How can a small helical protein grip a surface where oily side chains, exposed backbone and charges of both signs lie close together? This site on lipopolysaccharide heptosyltransferase II from Planctomycetia poses that problem to a 67-residue minibinder. All structures and binding outcomes here are computed, and none is measured.

Target sequence: MPDDEAILDSVMSSFFEGWTQNKTCPLFVFNDNAAYGPAKSWGGERFVSLARQLLHAYPDCRIVVHCGPGERDDARSIESALNDSRVRSLADVDKLPFGLSKALLRRASVVITTDSGPRHIAAAFKTPTVVLHGPMDPRLGMSDQKNLIELRKELPCSPCGQRTCPLEHHDCMVGLSVHDVARATGELMAMVSHEGEALPSNLENVE

Starting binder: QEFSEEDLEDLEQIVAYIFRIGNEEELEEFAEDIGQQYAEDEDEREDLIEYLEEVYEYLRRQRRRRQ

Each variant is built on the running best and compared with it, beginning with the starting binder. Replacements are always in the binder.

## Positions 6, 18 and 38

Problem: In the first helix, E6 touches target M1 and I18 lies against target H120. In the second, Y38 hydrogen-bonds to target H66 and S101 and packs against P97 and F98. Does E6→D/I18→Q/Y38→T disrupt association?

Solution: Yes, predicted association is severely disrupted. D6 loses target M1, Q18 hydrogen-bonds to target H120, and T38 keeps only target F98. Threonine probably lacks tyrosine's reach, though any of the three could contribute.

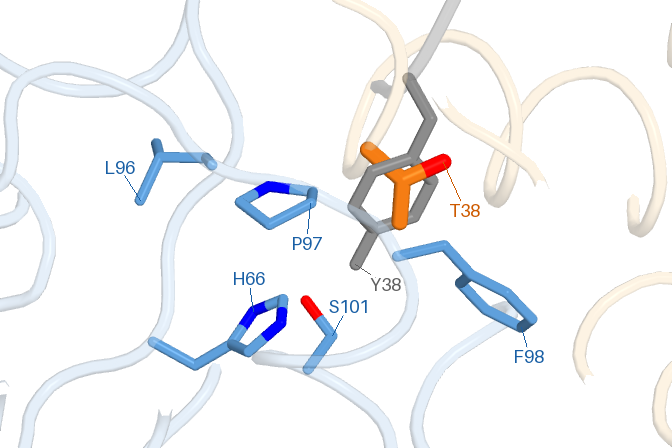
Y38→T near target H66, P97, F98 and S101, with the old side chain gray, the new one orange and target residues blue. Only one of the repeated predictions is pictured each time, with dashes for its possible hydrogen bonds; the text goes by what most predictions agree on, which may be fewer bonds.

## Position 23

Problem: N23, in the loop between the first two helices, rests against target R139. What happens to binding with N23→S?

Solution: Predicted binding stays put. The smaller serine only grazes R139, suggesting that this contact matters little.

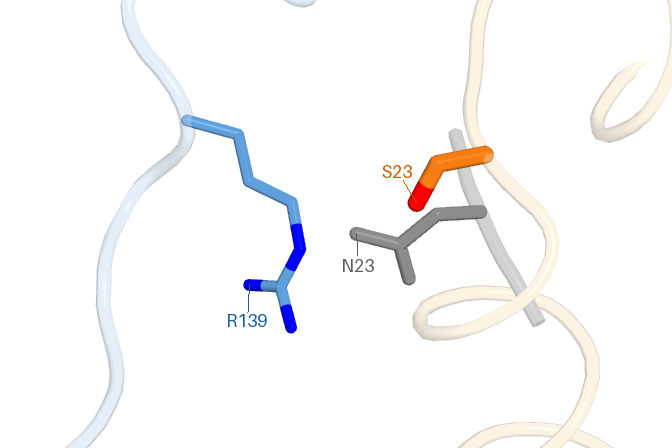
N23→S beside target R139.

## Positions 25, 30 and 34

Problem: In the second helix, E25 grazes target M136, F30 covers target G117 and H120, and I34 brushes target F98 and I121. Should we expect E25→D/F30→M/I34→L to improve the binder?

Solution: No, expect a steep decline. D25 has no lasting contact, M30 keeps only target H120, and L34 meets target G117 and I121. A flat ring may cover glycine better than methionine does, but no replacement is isolated.

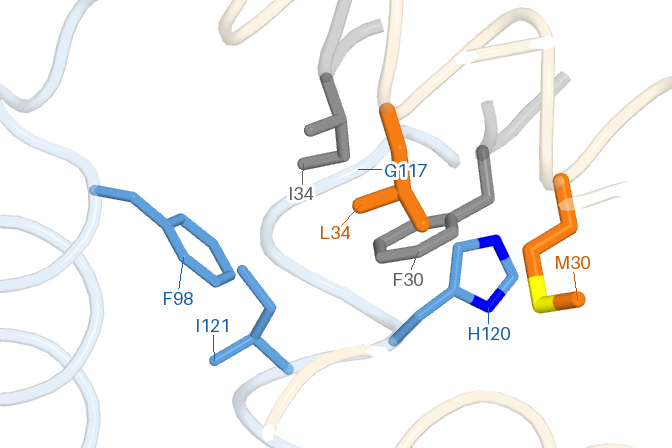
F30→M/I34→L with target F98, G117, H120 and I121.

## Positions 23, 38 and 40

Problem: N23 touches target R139, Y38 spans target H66, P97, F98 and S101, and loop residue E40 has no stable partner. Does N23→M/Y38→D/E40→A gain affinity?

Solution: No, predicted affinity falls sharply. M23 meets target M142 and A40 stays free. D38 hydrogen-bonds to the target F98 backbone but loses H66 and S101. Placing a charge against nonpolar rings may be part of the cost.

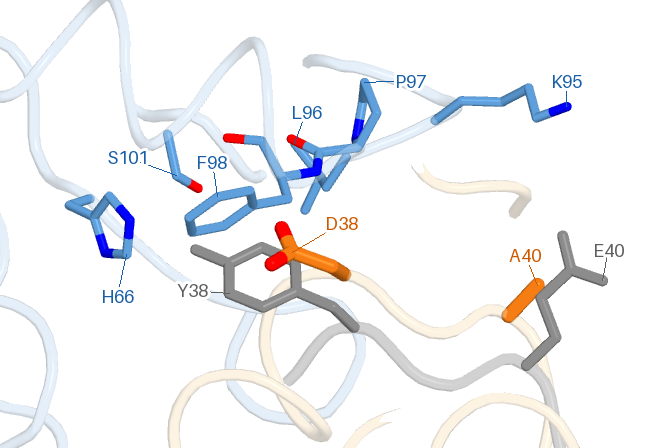
Y38→D/E40→A with target H66, P97, F98 and S101.

## Position 33

Problem: D33, in the second helix, touches target S116 and hydrogen-bonds to the backbone of A35 and G117. Does D33→E improve recognition?

Solution: Yes, predicted recognition improves, and this becomes the running best. E33 keeps the bond to target G117 and trades A35 for N33, despite nearing negatively charged E71. Binder D10 and I34 gain packing on target F125 and F98, respectively. The extra methylene may let both helices settle more snugly.

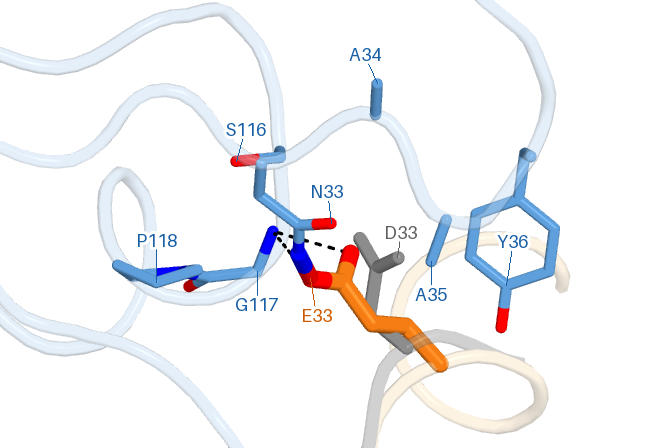
D33→E among target N33, A35, S116 and G117.

## Position 14

Problem: I14, in the first helix, nestles against target H120, I121 and A124. Does I14→E disrupt association?

Solution: Yes, predicted association is badly disrupted, and no reliable bound arrangement emerges. A carboxylate on this largely nonpolar patch would probably shed water without finding a compensating partner.

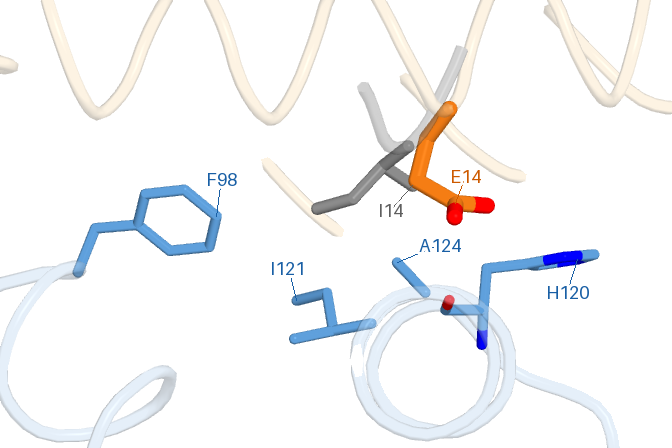
I14→E with target F98, H120, I121 and A124.

## Positions 3 and 26

Problem: F3, in the opening loop, touches target F98, and E26, in the second helix, touches target H120. What happens to binding with F3→M/E26→Q?

Solution: Predicted binding hardly moves. Both new side chains keep those partners, suggesting that neither the ring nor the charge is essential.

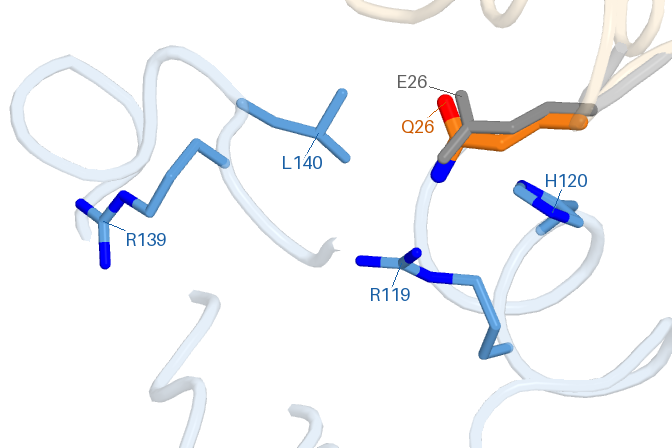
E26→Q near target R119, H120 and R139.

## Positions 26, 29 and 33

Problem: E26 touches target H120, E29 forms a salt bridge with target K40, and E33 hydrogen-bonds to target N33 and G117. Should we expect improvement from E26→R/E29→Q/E33→M?

Solution: No, expect a decline. R26 pairs with target D115 but approaches positively charged K40 and R119. Q29 exchanges its salt bridge for hydrogen bonds to target D115 and H120, while M33 packs on target G117 and P118 without hydrogen bonds. Repulsion and lost polar partners may outweigh the additions.

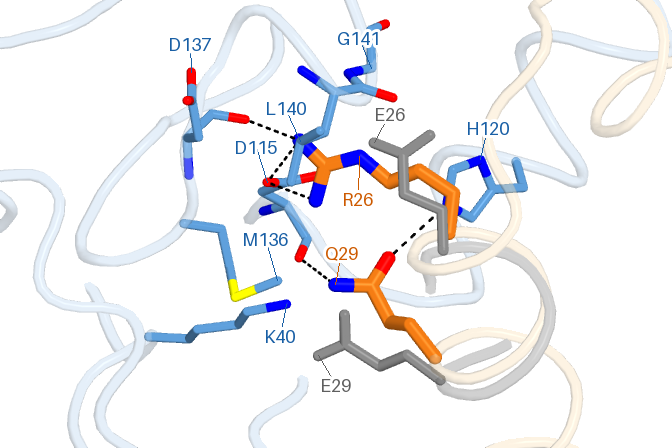
E26→R/E29→Q with target K40, D115 and H120.

## Positions 6 and 11

Problem: In the first helix, E6 sits near the like charge of target D4, and L11 leans on target F98. Does E6→D/L11→D gain affinity?

Solution: No, predicted affinity drops. The binder shifts, D6 grazes target M1, and D11 pairs with target K102. Binder D7 loses its own bridge to that lysine, and F3 and D7 leave target F98. The new bridge probably cannot repay the lost packing.

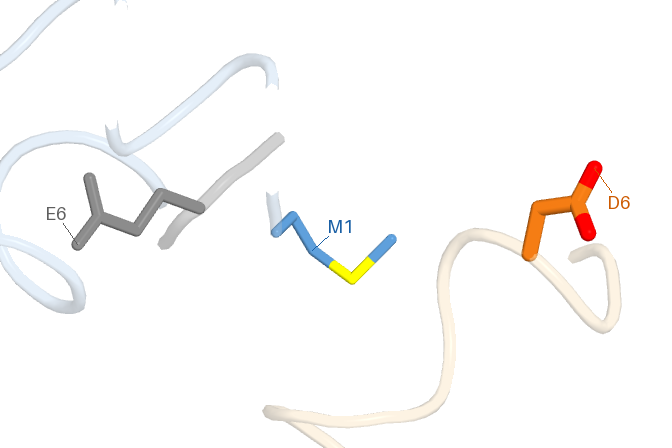
E6→D near target M1, with the old binder laid onto the new pose.

## Positions 23 and 26

Problem: N23 now only brushes target R139, while E26 rests on target H120. Does N23→S/E26→Q improve recognition?

Solution: Yes, predicted recognition improves, and both replacements enter the running best. Their contacts are unchanged, though binder Y17 gains packing on target Q145. Each appeared earlier in a neutral variant with a different background, and the contacts do not clearly explain the gain.

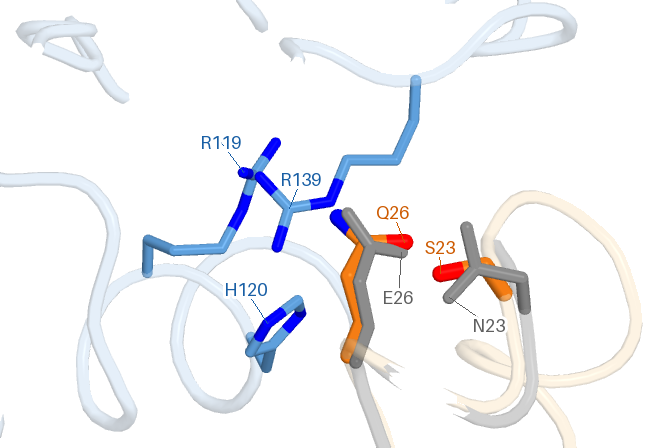
N23→S/E26→Q near target R119, H120 and R139.

## Positions 7 and 38

Problem: D7, in the first helix, touches target F98 and pairs with K102. Y38 packs on target P69, P97 and F98 and hydrogen-bonds to S101. Does D7→E/Y38→F disrupt association?

Solution: Yes, predicted association is greatly weakened. E7 swaps its salt bridge for a hydrogen bond to the target G99 backbone. F38 keeps target P97 and F98 but leaves P69 and, lacking a hydroxyl, cannot bond to S101. Either lost polar link could matter.

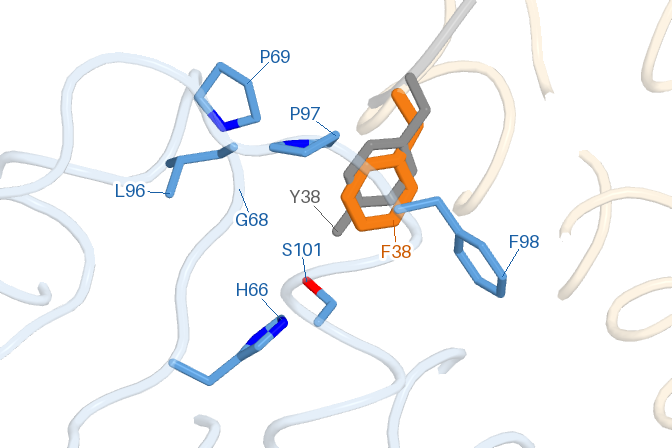
Y38→F with target P69, P97, F98 and S101.

## Positions 17 and 33

Problem: Y17, in the first helix, lies on target A123 and A124 and hydrogen-bonds to Q145. E33 bonds to the target G117 backbone. What happens to binding with Y17→W/E33→D?

Solution: Predicted binding decreases steeply. W17 reaches target K126 but loses A124 and the hydrogen bond to Q145. D33 regains its original backbone bonds. Undoing the earlier gain probably contributes, so tryptophan's share is uncertain.

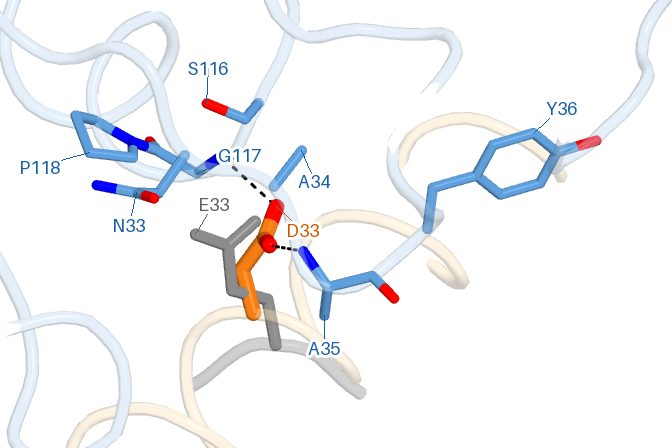
E33→D among target N33, A35, S116 and G117.

## Positions 2, 20 and 21

Problem: E2 in the opening loop and R20 in the first helix have no persistent partners, while I21 skims target M142 and S143. Should we expect improvement from E2→A/R20→E/I21→H?

Solution: Yes, improvement is expected, and all three join the running best. Only H21 makes a new contact, against target Q145. Its polar ring may suit that amide, though A2 and E20 could act through charge or folding.

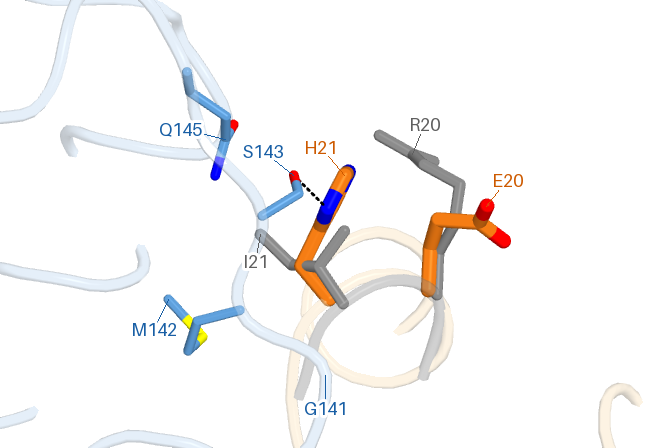
R20→E/I21→H near target M142, S143 and Q145.

## Position 10

Problem: D10, in the first helix, touches target F125 and forms a salt bridge with K102. Does D10→V gain affinity?

Solution: No, predicted affinity is reduced. V10 packs on target F98 and F125, but the binder shifts. Binder E6 picks up target K102 and R106, while I14 and Y17 both leave target A124. The aspartate's bridge probably helps hold the helix in register.

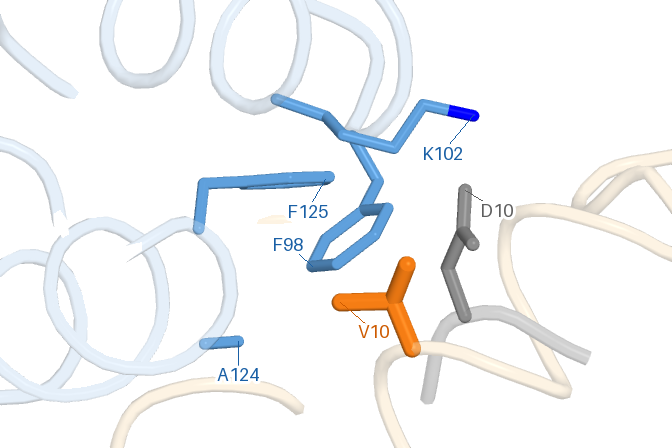
D10→V with target F98, K102, A124 and F125.

## Positions 11 and 37

Problem: L11 touches target F98. Q37, in the second helix, lies along target G68 and P69 and hydrogen-bonds to E71 and the G70 backbone. Does L11→V/Q37→M improve recognition?

Solution: No, predicted recognition worsens greatly. V11 keeps target F98, but M37 abandons that loop for target N33. Losing the amide's hydrogen bonds is a likely cause, although valine may contribute.

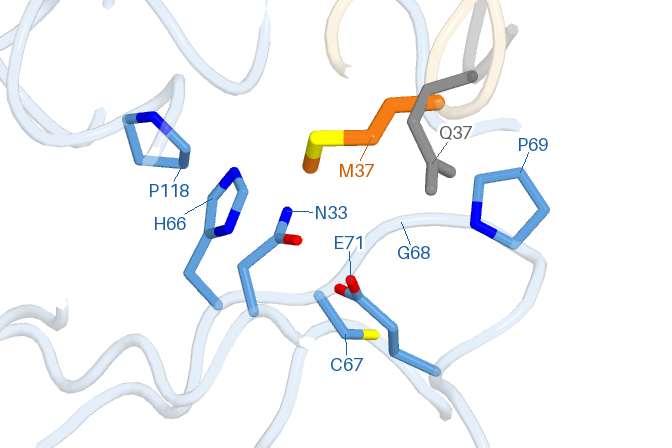
Q37→M with target N33, G68, P69 and E71.

## Positions 21 and 34

Problem: H21 rests on target Q145 and I34 on target F98. Does H21→S/I34→F disrupt association?

Solution: Yes, predicted association weakens. S21 only skims target Q145. F34 keeps target F98, but binder F3 loses it and Q37 loses its bond to target G70. Either the smaller serine or crowding by the new ring could be responsible.

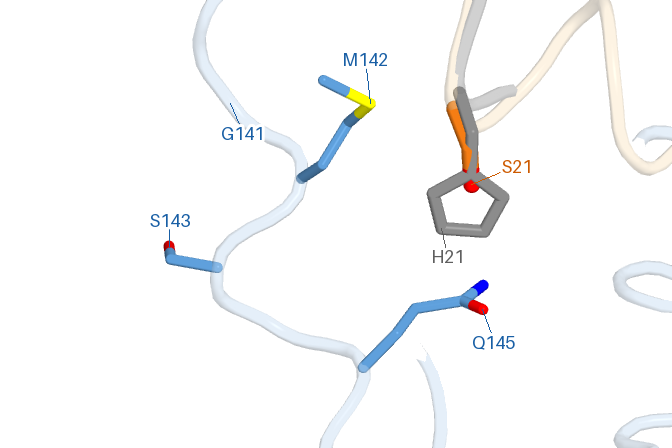
H21→S near target M142, S143 and Q145.

## What this target wants

The best design carries E2→A/R20→E/I21→H/N23→S/E26→Q/D33→E. Its modelled interface is confident, and it is predicted to bind far better than the starting binder.

Final binder: QAFSEEDLEDLEQIVAYIFEHGSEEQLEEFAEEIGQQYAEDEDEREDLIEYLEEVYEYLRRQRRRRQ

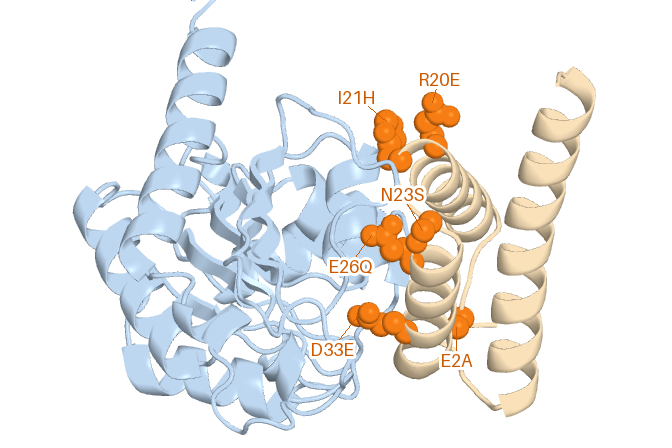
The whole final complex, with the target pale blue, the binder pale orange and side chains that differ from the start as orange spheres.

The predictions favor a nonpolar center, with binder I14, I18 and F30 around target H120, and L11 and I34 against target F98. Around it they favor well-placed polar groups: binder D7 and D10 at target K102, E29 at K40, E33 at the G117 backbone, Q37 at G70 and E71, Y38 at S101, and Y17 and H21 at Q145. Binder positions 3, 23 and 26 appear more tolerant, with serine at 23 and glutamine at 26 favored together.

The clearest evidence, from single replacements, supports glutamate over aspartate at binder position 33 and argues against glutamate at 14 or valine at 10. Combined replacements also caution against a charge at 11, removing the amide at 37, or replacing the tyrosine at 38. Extra contacts are not expected to help when they displace the packing and polar links already in place.